# A minibinder against an OmpA-like domain

The site on this OmpA-like domain-containing protein from Betaproteobacteria mixes aromatic and aliphatic side chains with charged residues and exposed backbone. A binder has to cover the nonpolar surface while leaving the polar groups either solvated or paired with a partner.

Target sequence: MQLGPHPTRRLCLHTGAALGLLTLGACAGGPAGQPGGSAAPAAARTTGNPAANPGGAGNASAAKPPSLSVERDWLRAWFEGTPVVIEQRGDGPLSVQVPLAFSFEPRRATVKPALAAVLDKLAQSLRRTRAVLPLMSAPADPGGSPALAVQRATAVRAHLLSRGVPIAQLGPPAAAAGDSVQLRAELDPA

Starting binder, 63 residues: QPPPSLKLTPEDFALVREIKREAKAKGLNEEELREFVREYFRKRFGSDDEYAFERFYFMVLFA

Co-folded model of the target and the binder:
């Protein structure tokens, strides 16, 4: 089997047991020092009920936290001016589409940096909302194998897992028709 | 919510494409690309705002 071209290199791997433990009693505690962003809001909210929502106090028909509409707006702000499509009908599922050209190189299933950036932000939304992602699909190349499409969708799913999205929130990968990576998030039915 | 504020002119969109082409010609990996784009952002906008920088960076990624 081998063709192990450099056996001596294996030996170097065996000697990598360097134990250098430097205990720094640093209290790099969390970023507690940066909550200051909330400092100003109180005055604006004293106009009576902070309709923002202690859910149901007053006319709560518009209050639905968590809601995917907040996440939609947040994602749109990050990707404004790019070809990423972020859509939602009413309070329904949140759809994200990334064109194939920015997602994968021809014949490859490695997630390109542009797609990774979208998945990174989507992962934050999924973790924050506990929404499920039942649709994760990717296309093949034009005239390409359906197996490549499934490999690409599998890579998308693996990227979200690596960013801490719990496996229970993720559906199976699938092949897509068309020319974009397609992702759809849904809140559990309430 | 993130602060607003990255106003790009049409020339800035052309610049975004030129930045990506230049970075590709240099063979930069993702980490080097991010740093390269940050230098341009700082020169153009005079800003250390991380949100605005990431927005600009994403536009470079999609250029």
């Amino acid at each position: 089997m081998q063709l192990g071209p450099h056996p001596t290199r294996r030996l170097c791997l065996h000697t990598g047991a360097a134990l250098g433990l430097l205990t720094l009693g640093a209290c790099a505690g969390g970023p507690a020092g940066q909550p200051g962003g909330s400092a100003a809001p109180a005055a604006a909210r004293t106009t009576g009920n902070p309709a923002a929502n202690p859910g149901g106090a007053g006319n709560a028909s518009a209050a639905k936290p968590p809601s995917l509409s907040v996440e939609r707006d947040w994602l749109r702000a990050w990707f404004e001016g790019t070809p990423v499509v972020i859509e939602q009908r009413g309070d329904g599922p949140l759809s994200v589409q990334v064109p194939l050209a920015f997602s994968f190189e021809p014949r490859r299933a490695t997630v390109k940096p542009a797609l990774a950036a979208v998945l990174d932000k989507l992962a934050q939304s999924l973790r924050r909302t506990r929404a499920v992602l039942p649709l994760m699909s990717a296309p093949a190349d034009p005239g390409g194998s359906p197996a490549l499409a499934v490999q690409r969708a599998t890579a998308v799913r693996a990227h979200l897992l690596s960013r801490g999205v719990p496996i229970a929130q993720l559906g199976p990968p699938a092949a897509a028709a068309g020319d974009s990576v397609q992702l759809r998030a849904e809140l559990d039915p309430a | 919510q993130p602060p607003p504020s990255l106003k790009l002119t049409p020339e800035d969109f052309a610049l975004v494409r030129e930045i990506k082409r230049e970075a590709k010609a240099k063979g930069l990996n993702e980490e080097e690309l991010r740093e390269f784009v940050r230098e341009y952002f700082r020169k153009r906008f005079g800003s250390d705002d991380e949100y605005a920088f990431e927005r600009f960076y994403f536009m470079v990624l999609f250029a």

All structures and outcomes here are computed, and none has been tested by experiment.

The starting binder docks mainly through helix 3, which presents Tyr51, Glu54, Arg55, Phe58, Leu61 and Phe62, while Glu30 in helix 2 rests against target Pro113. Mutations are always in the binder. Each mutant is built from, and compared with, the best design so far, called the incumbent.

## The face of helix 3

In the Glu54→Arg, Leu61→Trp, Phe62→Trp mutant, the predicted hold on the target is far weaker. In the incumbent, Phe62 fills a pocket lined by target residues including Phe79, Val84, Phe102 and Val118, Leu61 covers target Pro113 and Ala114, and Glu54 pairs with target Lys121. The mutant cannot be placed reliably. Oversized indole rings and an arginine facing a lysine are both plausible causes.

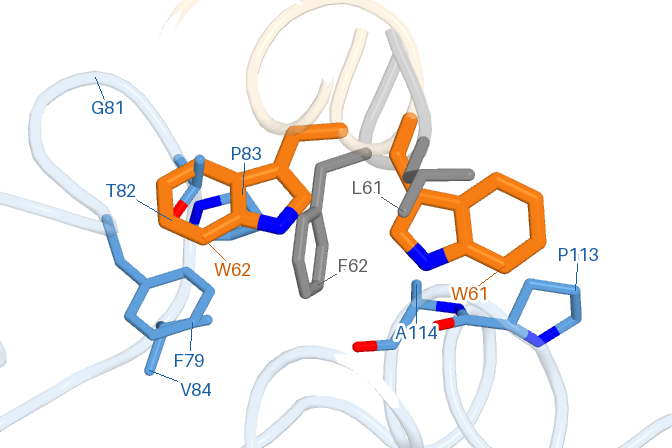
Phe62→Trp and Leu61→Trp laid onto the earlier pose near target Phe79, Val84, Pro113 and Ala114, with old side chains gray, new ones orange and target residues blue. In every panel, a dashed line is a polar contact in that particular model; only those that persist from model to model count as bonds in the text.

Carrying Pro2→Val and Phe58→Asp, the binder is predicted to bind far worse than the incumbent. Phe58 lies against target Trp78, Phe79, Ala117 and Lys121, whereas aspartate offers only a hydrogen bond to Trp78, probably poor compensation for the ring. The binder shifts, its Glu54 salt bridge breaks, and Val2 in the N-terminal loop finds no lasting contact.

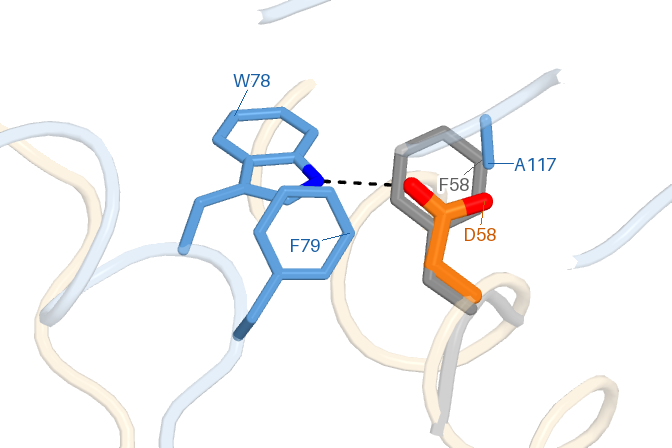
Phe58→Asp beside target Trp78, Phe79 and Ala117.

With Tyr51→Lys, Glu54→Leu and Phe58→Ala in place, the binder is expected to bind much worse. Lys51 and Leu54 still meet target Trp78, as does Pro3 in the shifted pose, but the salt bridge to target Lys121 is gone and Ala58 reaches only target Phe79. A methyl group seems too small for the surface that phenylalanine covers.

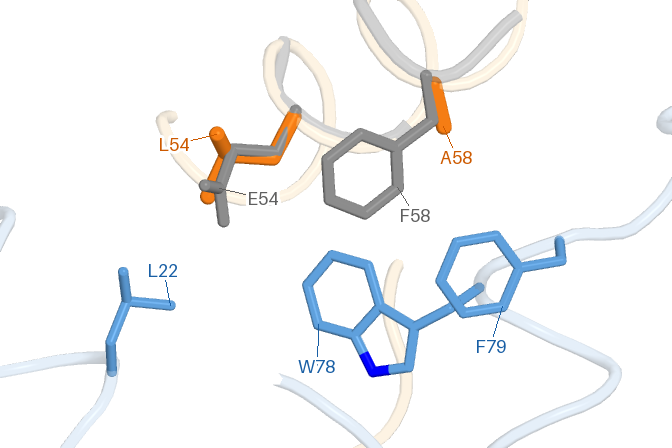
Phe58→Ala and Glu54→Leu with target Trp78 and Phe79.

For Glu30→Tyr and Arg55→Asn against the incumbent, the computed outcome is strongly negative. Tyr30 keeps the contact with target Pro113. Arg55 hydrogen-bonds to the target backbone at Ala77, Trp78 and Glu80 and forms a salt bridge with Glu80, while the short, neutral asparagine keeps only the Trp78 bond. Lost reach and charge are the likelier explanation, though the mutations are not separated.

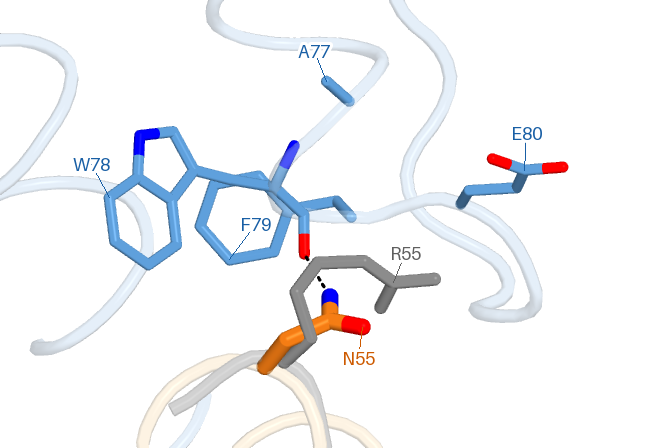
Arg55→Asn beside the target segment from Ala77 to Glu80.

Consider Tyr51→Ser, Leu61→Met and Phe62→Glu. Together they hurt predicted binding severely, and no dependable pose emerges. Glu62 would put a carboxylate in a largely nonpolar pocket, where shedding water is costly. Serine would also remove the ring that position 51 lays against target Trp78.

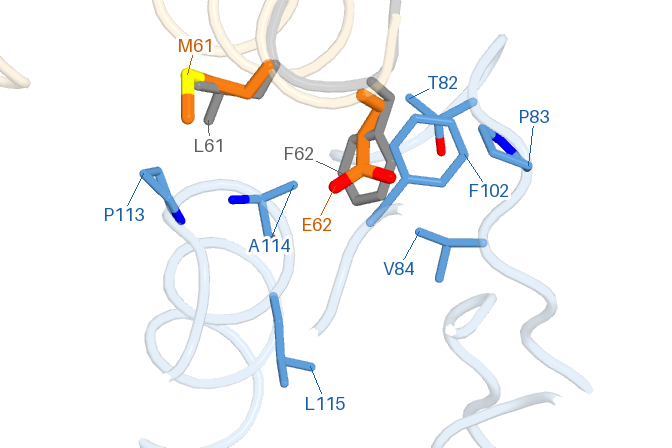
Phe62→Glu and Leu61→Met laid onto the earlier pose near target Val84, Phe102, Pro113 and Ala114.

In the Glu30→Tyr, Arg55→Met mutant, the modelled hold is weaker. The binder adopts a different pose, with Tyr30 against target Pro113 and Ala116. Methionine still touches target Trp78 but makes neither arginine's backbone hydrogen bonds nor its salt bridge, which suggests that length alone is not enough at position 55.

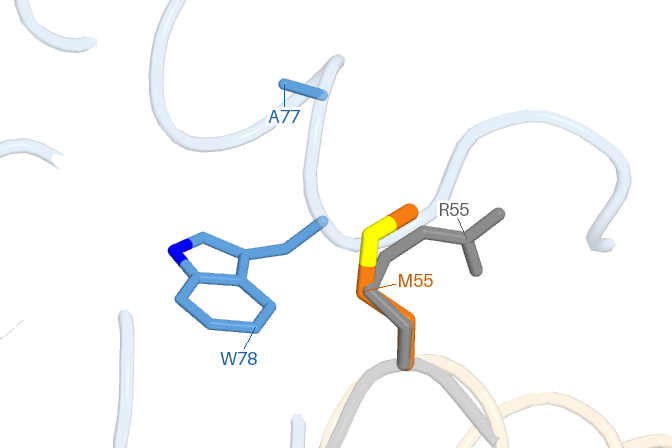
Arg55→Met with target Ala77 and Trp78.

Carrying Glu54→Asn and Phe62→Glu, the binder is predicted to bind far worse than the incumbent. Its placement is too uncertain for new contacts to be read. Asparagine gives up the charge that pairs with target Lys121, and glutamate again replaces the pocket-filling ring, probably the heavier penalty.

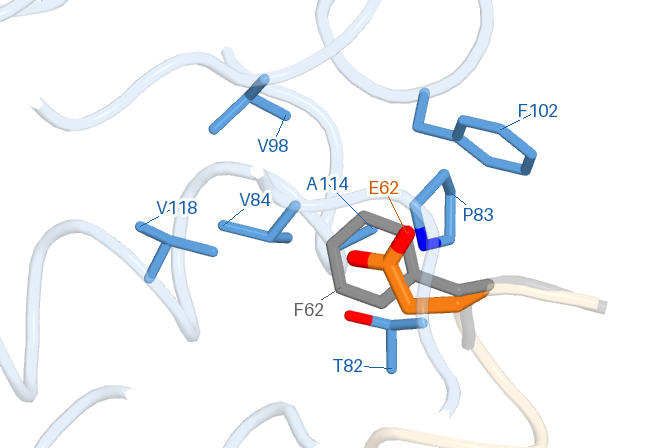
Phe62→Glu laid onto the earlier pose among target Val84, Val98, Phe102 and Val118.

With Glu54→Gln and Phe58→Lys in place, binding is expected to be much poorer. Lys58 still lies along target Trp78, Phe79 and Lys121, but misses Ala117. The salt bridge from position 54 disappears, and Phe62 loses target Val98 as the binder moves. A flexible, charged chain appears to be a poor substitute for a flat ring.

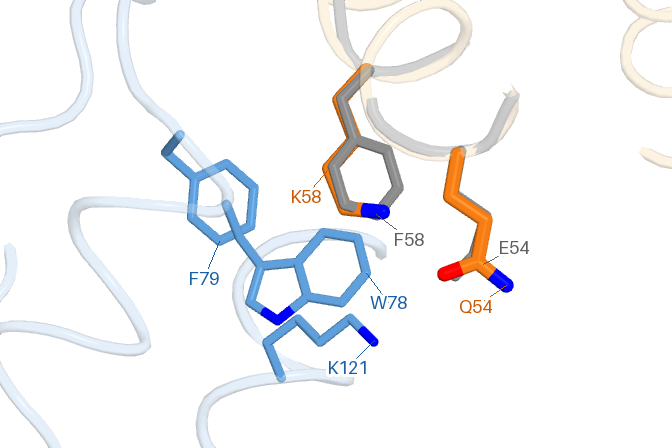
Phe58→Lys and Glu54→Gln with target Trp78, Phe79 and Lys121.

## The N-terminal loop and the rim of the site

For Pro2→Ile and Arg55→Lys, the computed outcome is positive, and this mutant becomes the incumbent. Lysine keeps the salt bridge to target Glu80 and the bond to the Ala77 backbone. Ile2 only grazes target Trp74 and Ala77, but in the shifted pose Gln1 gains a backbone hydrogen bond with Trp74 and Pro3 settles on target Trp78. The gain may come from this closer engagement of the loop, though neither mutation can be credited alone.

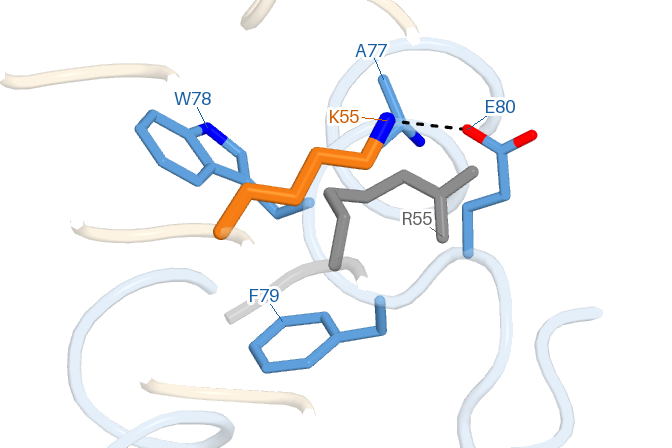
Arg55→Lys beside target Ala77, Trp78, Phe79 and Glu80.

Take Pro3→Ala and Glu31→Ala. The pair hurts predicted binding. Proline rests on target Ala77 and Trp78, whereas alanine makes no lasting contact, and Gln1 loses its bond to target Trp74. Position 31 in helix 2 has no steady contact either way, so a loosened loop is the more natural reading.

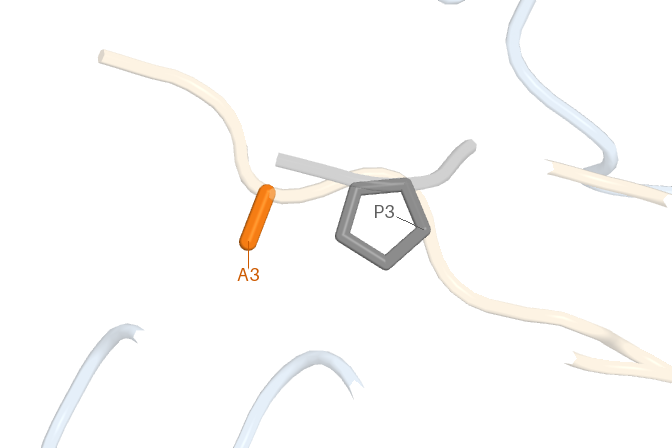
Pro3→Ala, with no target residue close enough to be drawn.

In the Lys55→Asn, Phe62→Met mutant, the predicted hold is far weaker. Asn55 bonds to the target backbone at Trp78 and Glu80 but cannot form the salt bridge. Met62 enters the pocket without reaching target Val98 or Val118. Met59 gains contact with target Gly81, while Gln1 loses its hydrogen bond. Missing charge and incomplete filling may both contribute.

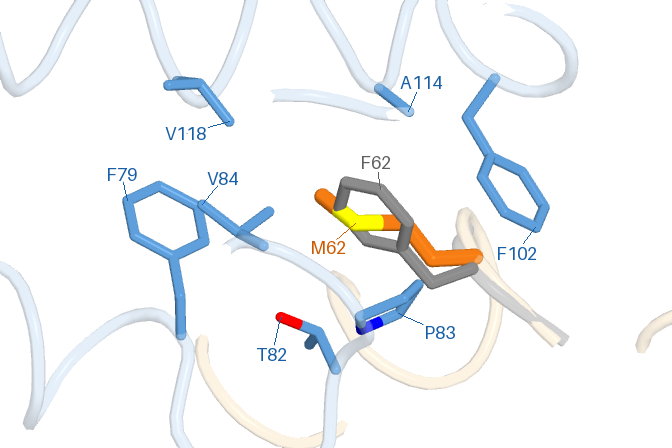
Phe62→Met among target Phe79, Val84, Phe102 and Val118.

Carrying Tyr51→Asp and Met59→Leu, the binder is predicted to bind better than the incumbent and replaces it. Met59 in helix 3 only brushes the target loop from Glu80 to Thr82, while leucine sits against Gly81. Asp51 keeps the contact with target Trp78, so a ring is not essential there. A snugger fit on the loop could explain the gain, but the pose also shifts and the mutations arrive together.

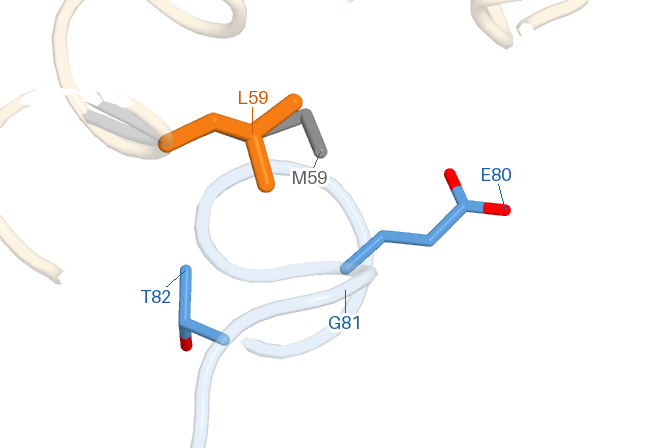
Met59→Leu beside target Glu80, Gly81 and Thr82.

With Ile2→Asp, Pro3→Asn and Glu54→Tyr in place, the binder is expected to bind better, and all three are carried forward. Asp2 makes a backbone hydrogen bond with target Trp74, and Asn3 lies against Trp74 and Ala77. Gln1 trades its own Trp74 bond for hydrogen bonds to target Glu71 and Arg128. Tyr54 hardly meets target Trp78 and gives up the Lys121 salt bridge, a loss that the loop's new polar contacts seem to outweigh.

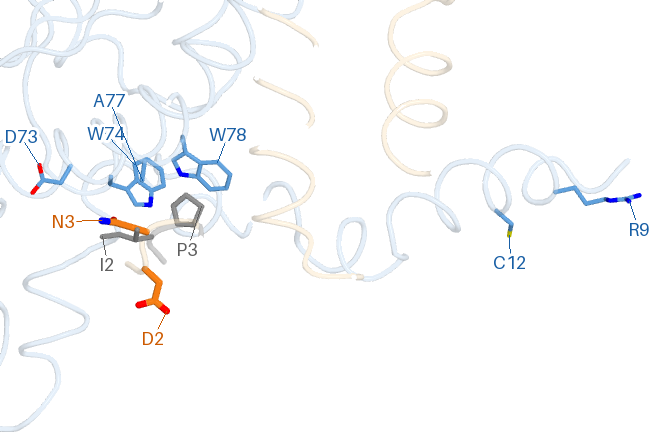
Pro3→Asn and Ile2→Asp near target Asp73, Trp74, Ala77 and Trp78.

## The nonpolar pocket and its surroundings

For Phe58→Val, Leu61→Ile and Phe62→Leu against the incumbent, the computed outcome is strongly negative. No trustworthy pose remains, although all three replacements are hydrophobic. The rings that meet target Phe79 give way to smaller groups, and β-branched valine and isoleucine are less favorable in a helix. Size and shape probably matter here as well as hydrophobicity.

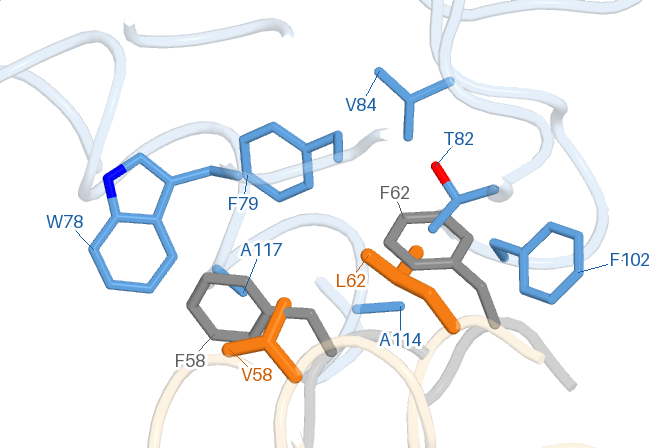
Phe62→Leu and Phe58→Val with target Trp78, Phe79, Val84 and Phe102.

Consider Pro4→Trp and Leu61→Glu. They hurt predicted binding badly and leave the binder without a well-defined placement. In the incumbent, Pro4 holds the loop against target Ala77 and Trp78, and Leu61 covers target Pro113 and Ala114. Either a bulky indole in the loop or a charge on that nonpolar patch could be responsible.

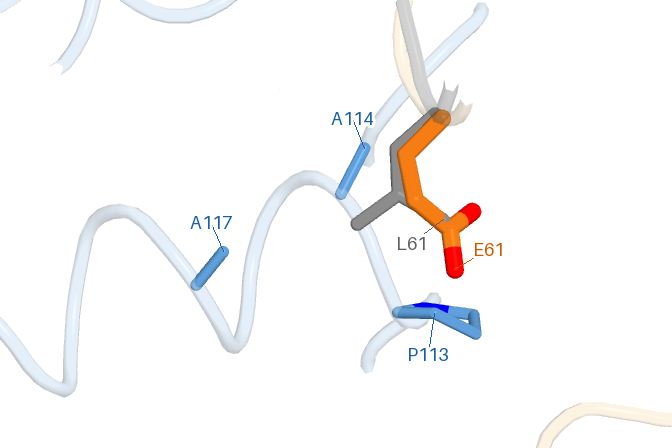
Leu61→Glu laid onto the earlier pose beside target Pro113, Ala114 and Ala117.

In the Pro4→Ile, Phe13→Met, Tyr54→Lys mutant, the modelled hold is weaker. Ile4 keeps target Trp78 but loses Ala77, and the hydrogen bonds from Gln1 and Asp2 disappear. Lys54 brings a like charge close to target Lys121, while Met13 in helix 1 merely skims target Gly81. Repulsion and a less rigid loop are both reasonable suspects.

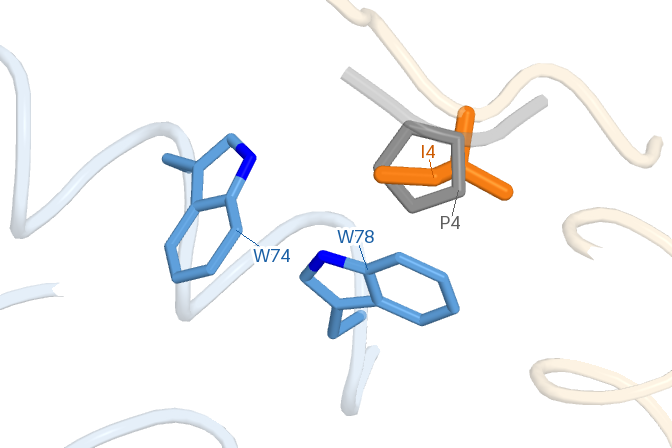
Pro4→Ile with target Trp74 and Trp78.

Carrying Asn3→His, Phe13→Gln and Glu30→Phe, the binder is predicted to bind far worse than the incumbent. His3 keeps target Trp74 but not Ala77, Gln1 loses its bond to target Glu71, and position 13 stays out of steady contact. Yet Phe30 adds target Lys112, Leu33 meets target Pro113, and Lys55 gains a bond to the target's Glu80 backbone. These contacts do not explain so large a drop.

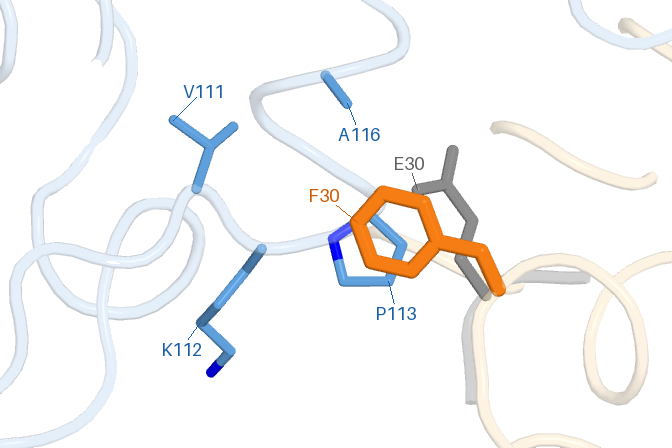
Glu30→Phe near target Val111, Lys112, Pro113 and Ala116.

With Gln1→Leu, Leu59→Ile and Phe62→Leu in place, the binder is expected to bind worse. Leu1 still touches target Trp74 and Arg128 but lacks glutamine's hydrogen bonds. Position 59 moves from target Gly81 to Thr82, and Leu62 falls short of target Pro83, Val98 and Val118. New contacts from Phe13 and Lys55 to the target loop apparently do not offset these losses.

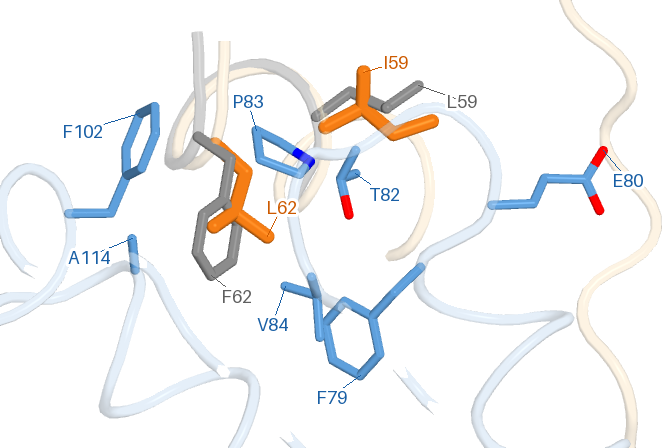
Phe62→Leu and Leu59→Ile with target Phe79, Thr82, Val84 and Phe102.

## The whole interface

The best design carries Pro2→Asp, Pro3→Asn, Tyr51→Asp, Glu54→Tyr, Arg55→Lys and Met59→Leu. It is predicted to bind far better than the starting binder, and its interface is modelled with confidence.

Final sequence: QDNPSLKLTPEDFALVREIKREAKAKGLNEEELREFVREYFRKRFGSDDEDAFYKFYFLVLFA

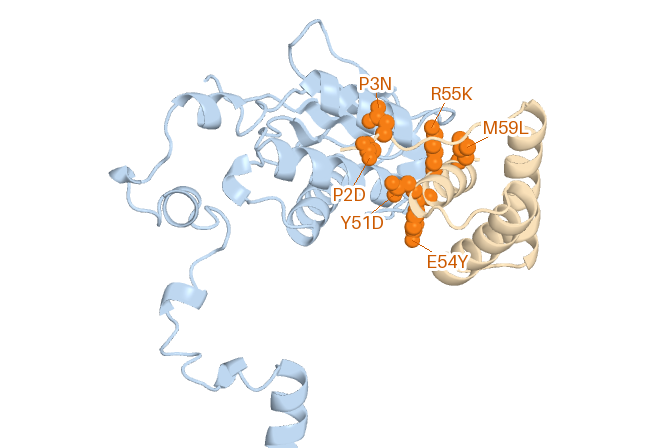
The final complex, with the target pale blue, the binder pale orange and side chains that differ from the start as orange spheres.

## What the target wants from a binder

Every mutant combines mutations, so preferences at single positions are inferences. The predictions favor a nonpolar core on helix 3: phenylalanine at 62 for the pocket around target Phe79, Val98 and Val118, phenylalanine at 58 against target Trp78 and Phe79, and leucine at 61 over target Pro113 and Ala114.

Around that core, they favor a long, positive side chain at 55 to pair with target Glu80, and leucine at 59 against target Gly81. In the N-terminal loop, they favor glutamine at 1 to bond with target Glu71 and Arg128, small polar residues at 2 and 3 along target Trp74, and proline at 4. Position 51 accepts aspartate, and the salt bridge from 54 is dispensable, at least with the loop engaged.

The predictions disfavor charged, smaller or oversized replacements at 58, 61 and 62, a neutral residue at 55, and a positive charge at 54 beside target Lys121. Aromatic residues at 30 appear only in mutants with poorer predicted binding, even when they add contacts.